# A helical minibinder against an RlpA family protein

The surface covered by this binder is assembled from distant parts of the target's chain: a largely hydrophobic N-terminal helix, adjoining loops rich in arginine and small polar residues, and a stretch near the C-terminus. The target is a septal ring lytic transglycosylase RlpA family protein from Deinococcus rubellus, possibly a single domain of it. The binder has 69 residues and three helices. All structures and effects described here are a structural model's predictions, plausible but untested by experiment.

Target sequence: MRLRGWLIAATLLASPTALAVRGQAVYYGGKYNPHTRMTAAHRTLPLGSWVRVSLSNGHSVDVLINDRGPFGNSRRIVDLSRTAAARLGILSKGVTEVDVRVLKYGRTGSVRR

Starting binder: MSLKEEMIAFTELFDTLSDKERLILAREFIKEMNKRGYINIPVSSKDSDDELYSKFSKANDEVWAKVNQ

Predicted structure:
């Protein structure tokens, strides 16, 4: 069987309810953006996307995807700017379990000008 | 399925995978999108993991740019 798993998985995940992806958040200094410090890196979402990053206690932040990564660690799904991590209340923890839900898909063109 | 729908499904799947599965799927993604003509990013069996991820990130961005045109 040819490995085209992303097509098969899309069929299985074709639910009318959007699913949050659960994984780990980390943080770094963040990539500069002229309009907001609430930013994050993500592996695949189009640059300019907005996501909600939520803790199990109900706290959440909305962040702009403006950078790529994290790579090479299977549990890490988002790398928050320091500002976003502070707002979420996770600076003391380093690595935190979160749910990530896409609010809006961005256009890569906003970054490719 | 439209290219946008494929990219959304791929994005959701990719976050759920192990590191080994991600490397496999990243390579398959690049090969498929080269074949379709959306990108021209050669991959090699000798690429390190870091080289493959760098190529994948570039390929992913280029394909999303096609979706948004």
């Amino acid at each position: 069987m040819r490995l085209r798993g992303w097509l098969i998985a899309a069929t299985l995940l074709a639910s009318p309810t959007a699913l949050a992806v659960r994984g780990q958040a980390v943080y770094y200094g963040g990539k500069y953006n002229p309009h907001t410090r609430m930013t994050a890196a993500h592996r695949t979402l189009p640059l300019g996307s907005w996501v909600r990053v939520s803790l199990s206690n109900g706290h959440s932040v909305d962040v702009l995807i403006n950078d790529r990564g994290p790579f090479g660690n299977s549990r890490r799904i988002v790398d928050l700017s320091r500002t976003a991590a502070a707002r979420l209340g996770i600076l003391s923890k380093g690595v935190t379990e979160v749910d990530v839900r896409v609010l809006k898909y961005g256009r890569t063109g906003s970054v490719r000008r | 399925m439209s290219l946008k729908e494929e990219m959304i499904a791929f994005t959701e799947l990719f976050d759920t995978l192990s590191d080994k599965e991600r490397l496999i799927l990243a390579r398959e993604f690049i090969k498929e999108m080269n074949k379709r003509g959306y990108i021209n990013i050669p991959v090699s069996s000798k690429d390190s993991d870091d080289e493959l991820y760098s190529k994948f990130s570039k390929a992913n961005d280029e394909v999303w740019a096609k979706v948004n045109q």

The binder's first two helices meet target W6 and the loops around target R43 and S74. Its third helix runs past target T44, P46, R68 and F71. In each round, a script makes substitutions in the template, the best design so far, and the variant is compared with that template.

## Round 1: E6D and F10M

Both substitutions lie in helix 1, where binder E6 rests against target L7 and binder F10 against target W6.

The pair is predicted to impair binding and is not kept. Both new residues retain those partners, although binder R22 no longer packs against target R43. Methionine may cover the tryptophan less well than an aromatic ring, and aspartate is a poorer helix former than glutamate, so either could be responsible.

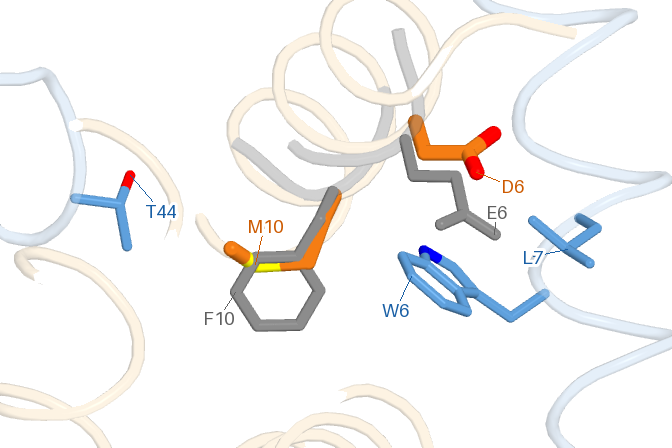
E6D and F10M beside target W6, L7 and T44, with old side chains in gray, new ones in orange and target residues in blue. Only one of the repeated predictions is pictured each time, with dashes for its possible hydrogen bonds; the discussion ignores those that don't recur across predictions.

## Round 2: E32K and W64A

Binder E32, in helix 2, only grazes target W6. Binder W64, in helix 3, lies against target P46 and hydrogen-bonds to the backbone of target T44.

The result is a large predicted loss, and the template stands. The variant cannot be placed reliably on the target. Removing the indole is the likelier cause, since alanine can neither cover the proline nor donate a side-chain hydrogen bond, but the charge reversal may contribute.

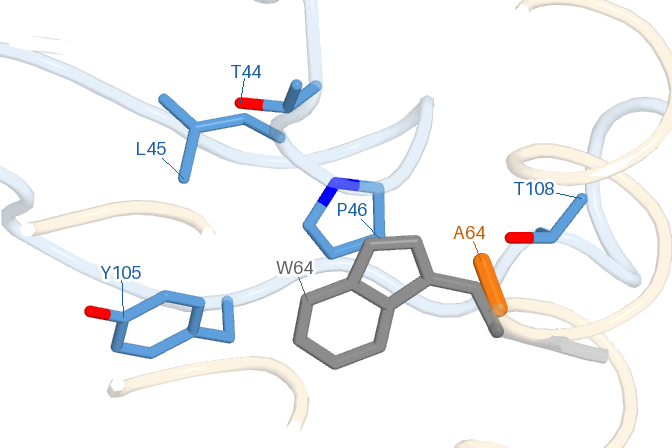
W64A laid onto the earlier design's pose, with target T44, L45, P46, Y105 and T108.

## Round 3: D15P and Y53M

In helix 1, binder D15 forms a salt bridge with target R43, hydrogen-bonds to target H42 and touches target I77. Binder Y53, in helix 3, leans on target F71.

These substitutions are expected to reduce affinity and are dropped. P15 trades the aspartate's partners for target V21, and M53 has no lasting contact. Binder E6 and T11 also lose packing, despite new contacts at binder A9 and D19. Proline removes a well-matched charge and may distort the helix as well.

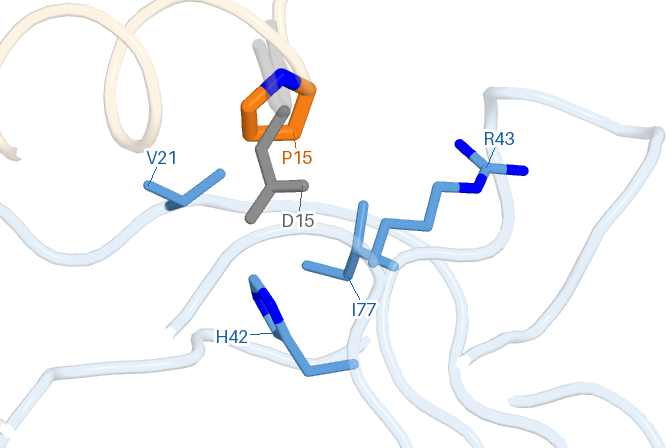
D15P with target V21, H42, R43 and I77.

## Round 4: L13E and D61E

Binder L13, in helix 1, sits against target W6, while binder D61, in helix 3, pairs with target R68.

Binding is predicted to be greatly impaired, so neither change is retained. No dependable binding arrangement emerges. A carboxylate is probably a poor substitute for leucine beside the tryptophan, though the longer acid at position 61 could also upset the salt bridge.

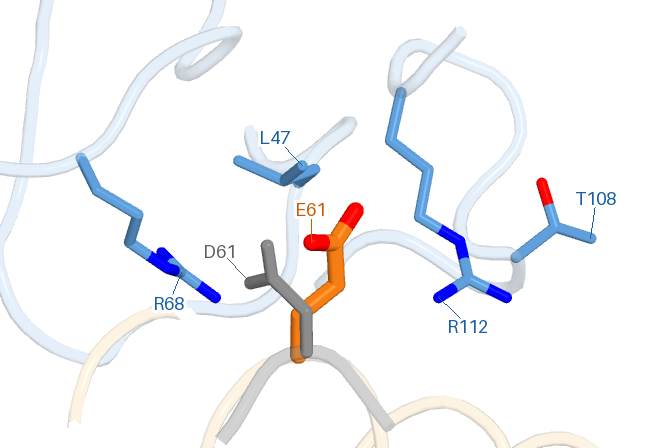
D61E with target L47, R68, T108 and R112.

## Round 5: E12Q and S57V

Both original residues make only glancing contact, binder E12 in helix 1 with target V21, and binder S57 in helix 3 with target R68 and F71.

Together the substitutions give a predicted gain, and this variant becomes the template. V57 now packs against target R68 and F71, while Q12 just reaches target A18 and binder E6 loses its packing against target L7. Valine plausibly fills space beside the phenyl ring and the arginine's hydrocarbon stem, although its effect cannot be separated from that of Q12.

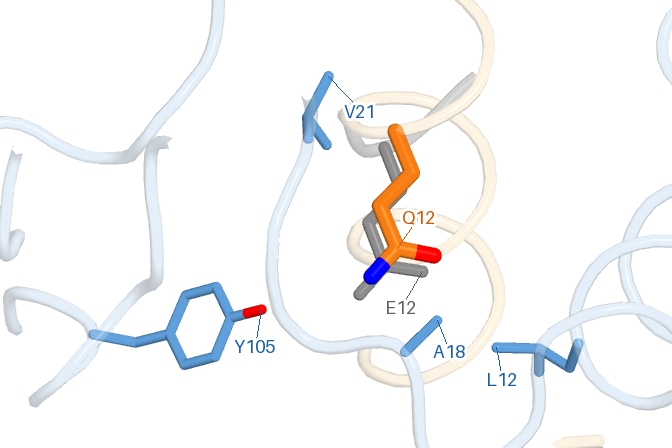
E12Q with target L12, A18, V21 and Y105.

## Round 6: F14Q and N68S

Binder F14, in helix 1, covers target R43 and T44. At the end of helix 3, binder N68 touches target R107 and hydrogen-bonds to the backbone of target G106.

Affinity is expected to fall sharply, and the template is unchanged. The modelled complex is too uncertain to assign contacts. Glutamine lacks the flat nonpolar face that suits an arginine side chain, and serine may be too short to reach the backbone.

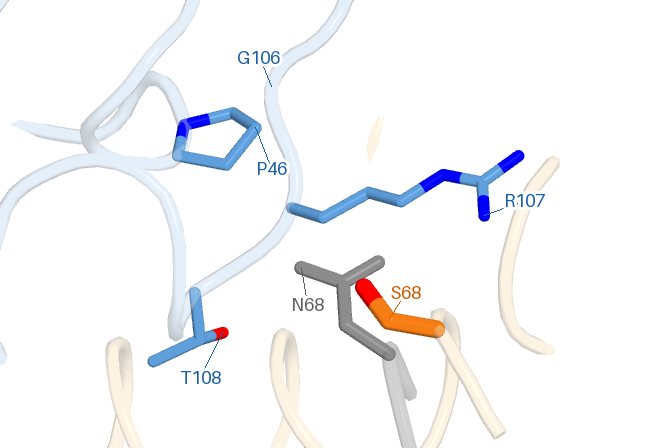
N68S with target P46, G106, R107 and T108.

## Round 7: F14Y and Y53F

One ring gains a hydroxyl and another loses one. In the template, binder F14 lies over target R43 and T44, and binder Y53 meets target F71.

A large loss is predicted, and the variant is set aside. Y14 keeps the same partners, but F53 has no persistent contact. Binder D19 also loses a hydrogen bond to the backbone of target N73, and binder W64 parts from target Y105. These distant changes suggest that the binder sits somewhat differently.

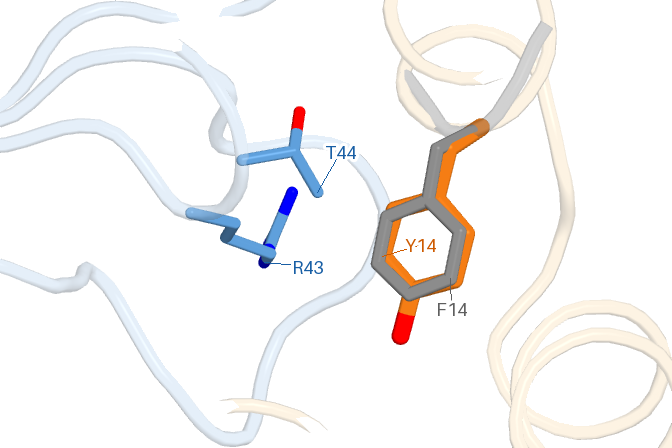
F14Y with target R43 and T44.

## Round 8: I8R and D61M

Binder I8, in helix 1, packs against target Y105, and binder D61 supplies the counter-charge for target R68.

The pair is predicted to impair binding severely and is discarded. The binder finds no well-defined position. Methionine cannot form the salt bridge, and arginine brings positive charge to an already basic surface. Either may explain the result.

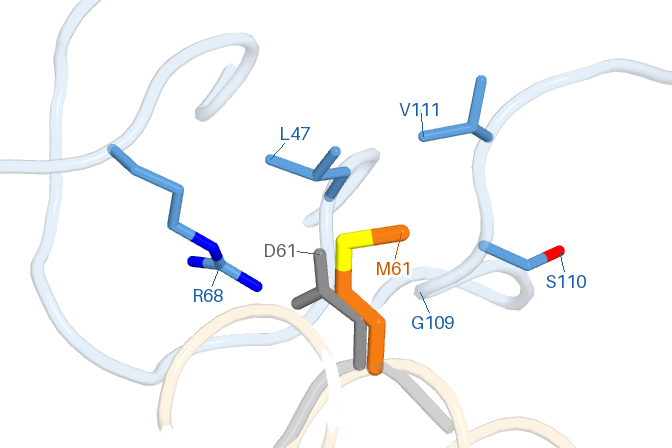
D61M laid onto the earlier design's pose, with target L47, R68, G109, S110 and V111.

## Round 9: F14Y and E32Q

Binder F14, which contacts target R43 and T44, again becomes tyrosine. The other substitution neutralizes binder E32, which brushes target L3.

This combination is expected to reduce affinity, leaving the template in place. Y14 preserves the ring's contacts, Q32 has no regular partner, and binder T11 loses its hydrogen bond to target T44. Since both F14Y variants fare worse, the hydroxyl may fit poorly here, although it is never tested alone.

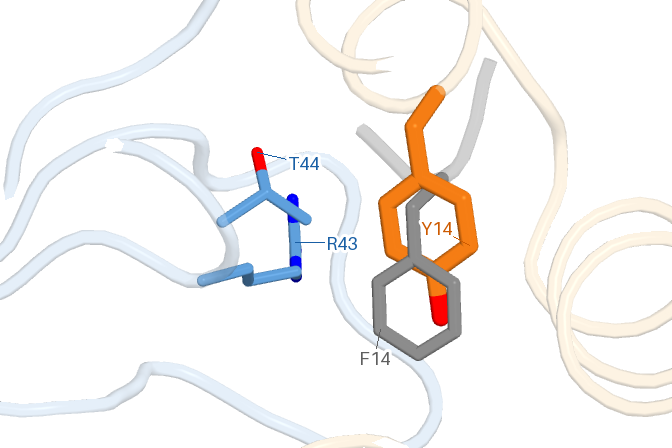
F14Y with target R43 and T44.

## Round 10: E6M and L17W

Binder E6 is in marginal contact with target I8. Binder L17, in the loop after helix 1, is similarly marginal against target S74.

The predicted loss is large, and neither substitution carries forward. M6 only skims target W6, and W17 settles on no target residue. The added hydrophobic bulk thus creates no firm packing, but the contacts do not explain the size of the effect.

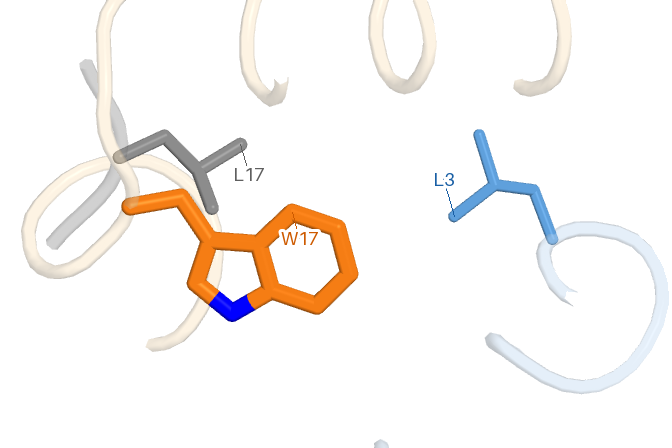
L17W with target L3.

## Round 11: A9Q and W64I

Binder A9, in helix 1, lightly touches target T11. Binder W64 packs against target P46 and Y105 and hydrogen-bonds to the backbone of target T44.

Affinity is expected to be much reduced, so the template remains. The variant's placement is unreliable. Isoleucine is hydrophobic but lacks the indole's breadth and NH donor. Taken with round 2, this suggests that the site needs those features, though Q9 may share responsibility.

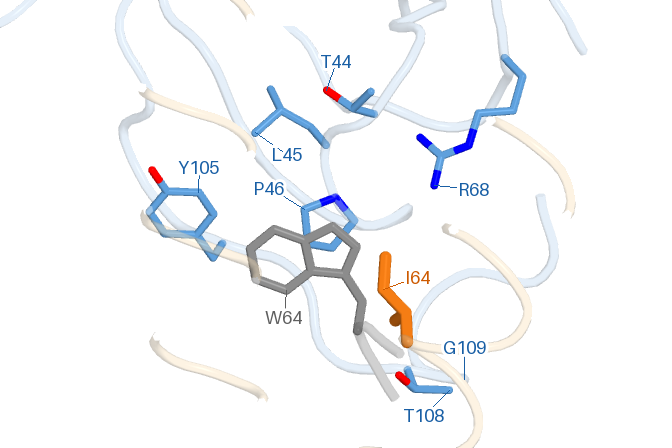
W64I with target T44, L45, P46, R68, Y105, T108 and G109.

## Round 12: T11S

Binder T11, in helix 1, hydrogen-bonds to target T44 and presses against target T44 and L45. The substitution removes just a methyl group.

It is predicted to improve binding and enters the template. S11 keeps the hydrogen bond without the packing, and binder Q12 now rests against target V21. The hydroxyl appears to be the useful part, and losing the methyl may let the helix settle more comfortably.

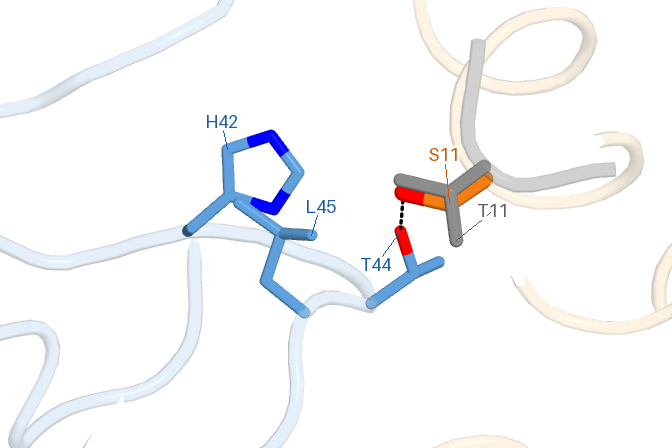
T11S with target H42, T44 and L45.

## Round 13: L13E and D19M

Binder L13 now makes only slight contact with target W6. Binder D19, at the start of helix 2, nestles against target G72, N73 and S74, hydrogen-bonding to the backbone of N73 and to both backbone and side chain of S74.

The variant shows a large predicted loss and is not adopted. It has no reliable bound arrangement. Methionine cannot reproduce the aspartate's polar contacts, but L13E also accompanies the loss in round 4, so the cause remains ambiguous.

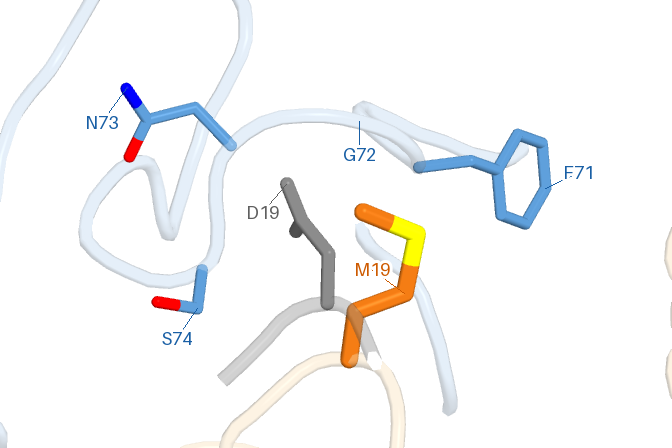
D19M with target F71, G72, N73 and S74.

## Round 14: R22Q and Y53R

Binder R22, in helix 2, packs against target R43 and S74 and hydrogen-bonds to the S74 backbone, placing its positive charge near that of R43. Binder Y53 contacts target F71.

The pair is expected to enhance affinity and forms the new template. The binder shifts, leaving Q22 in only faint contact with target R43 and S74, while R53 keeps the packing against target F71. The backbone of binder L17 gains a hydrogen bond to target S74, and binder Q12 no longer packs against target V21. Relief of charge repulsion is a plausible reason, as is a cation–π attraction between R53 and the phenyl ring.

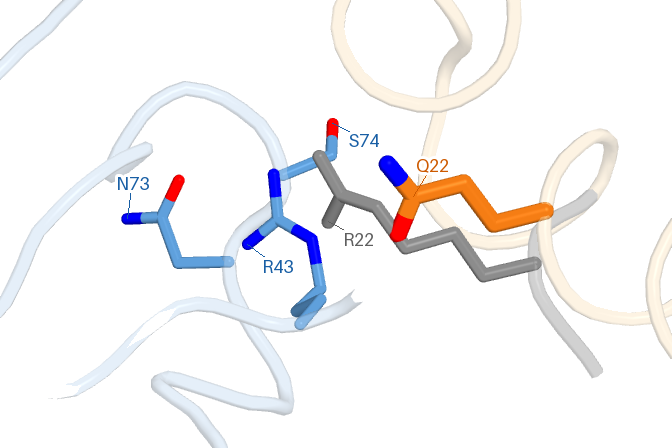
R22Q with target R43, N73 and S74.

## Round 15: D50K

This substitution reverses the charge of binder D50, a helix 3 residue with no consistent target contact.

Predicted binding is essentially unchanged, and the template keeps aspartate. K50 also stays clear of the target, which probably explains why its charge matters so little.

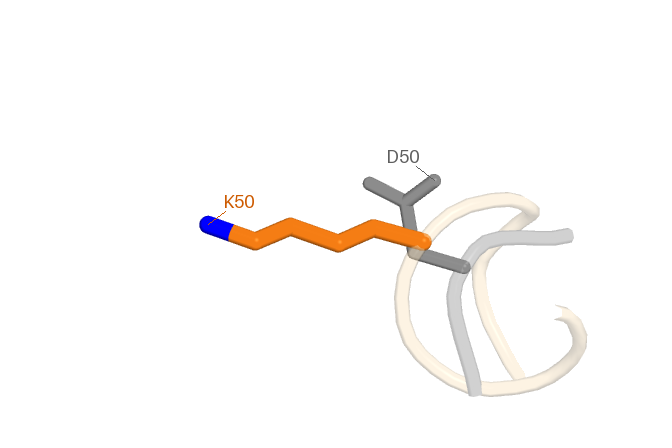
D50K, with no target residue close enough to be drawn.

## Round 16: D15S and W64F

Binder D15 engages target H42, R43 and I77. Binder W64 covers target P46 and hydrogen-bonds to the backbone of target T44.

Binding is predicted to be strongly impaired, and both changes are dropped. S15 loses the salt bridge and hydrogen bond, merely grazing target V21, H42, S74 and I77. F64 still covers the proline but cannot bond to the backbone, and binder N60 loses its packing against target T44. Polar interactions disappear at both sites, and both losses probably count.

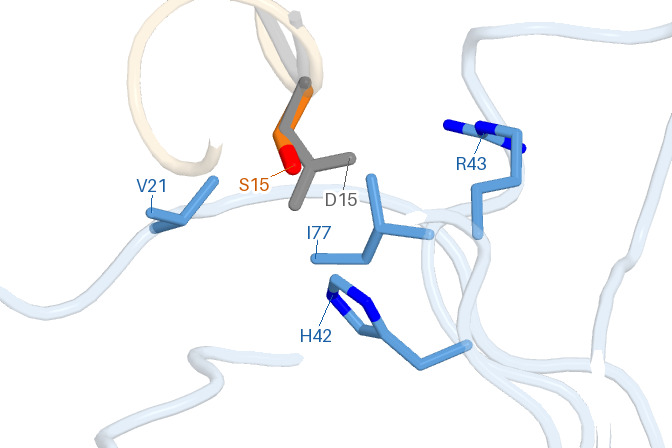
D15S with target V21, H42, R43 and I77.

## Round 17: A9E and E28K

Binder A9 lies against target A10, and binder E28, in helix 2, is just within reach of target L3.

No appreciable change in affinity is expected, and the template is retained. E9 hydrogen-bonds to target T11, while K28 has no stable contact. The new bond may only offset the lost packing and the cost of taking a carboxylate partly out of water.

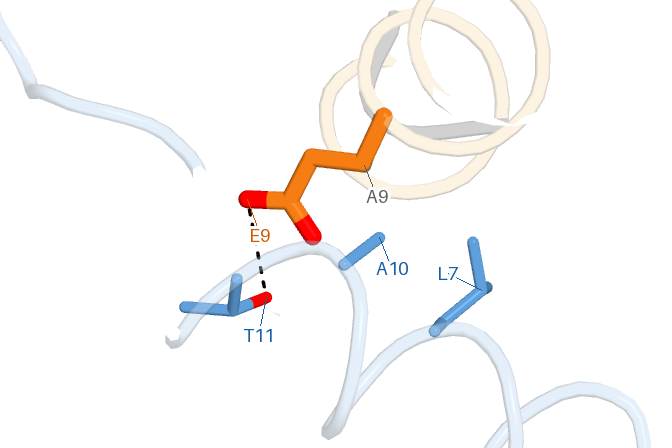
A9E with target L7, A10 and T11.

## The final design

The best design is the template from round 14, carrying T11S, E12Q, R22Q, Y53R and S57V. It shows a large predicted gain over the starting binder, and its interface is modelled with confidence.

Final binder: MSLKEEMIAFSQLFDTLSDKEQLILAREFIKEMNKRGYINIPVSSKDSDDELRSKFVKANDEVWAKVNQ

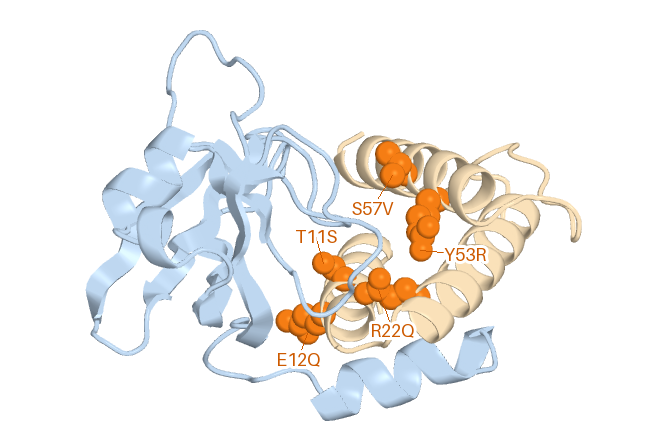
The whole final complex, with the target in pale blue, the binder in pale orange and side chains that differ from the start as orange spheres.

## What this target wants from a binder

The predictions favor a binder that surrounds the target loop from H42 to P46 with closely matched side chains. Binder position 14 suits phenylalanine, position 15 an aspartate facing target H42 and R43, and position 64 a tryptophan that both covers target P46 and bonds to the T44 backbone. Binder F56 and N60 add to the contact with target T44, and serine is preferred to threonine at position 11.

Around this center, the models favor aspartate at binder position 61 for target R68 and at position 19 for the loop at target S74. Binder V57 and R53 meet target F71, while I8 and N68 reach target Y105 and R107. Target W6 takes a mostly nonpolar cover that includes binder F10, L13, L25, F29 and M33.

The predictions argue against a positive charge at binder position 22, an acid at 13, a tyrosine at 14, and replacing W64 or the interface aspartates. Added bulk at positions 6 and 17 is also disfavored, whereas positions 9, 28 and 50 appear tolerant. Most of these preferences are inferred from paired substitutions, and T11S is the only predicted gain traced to a single residue.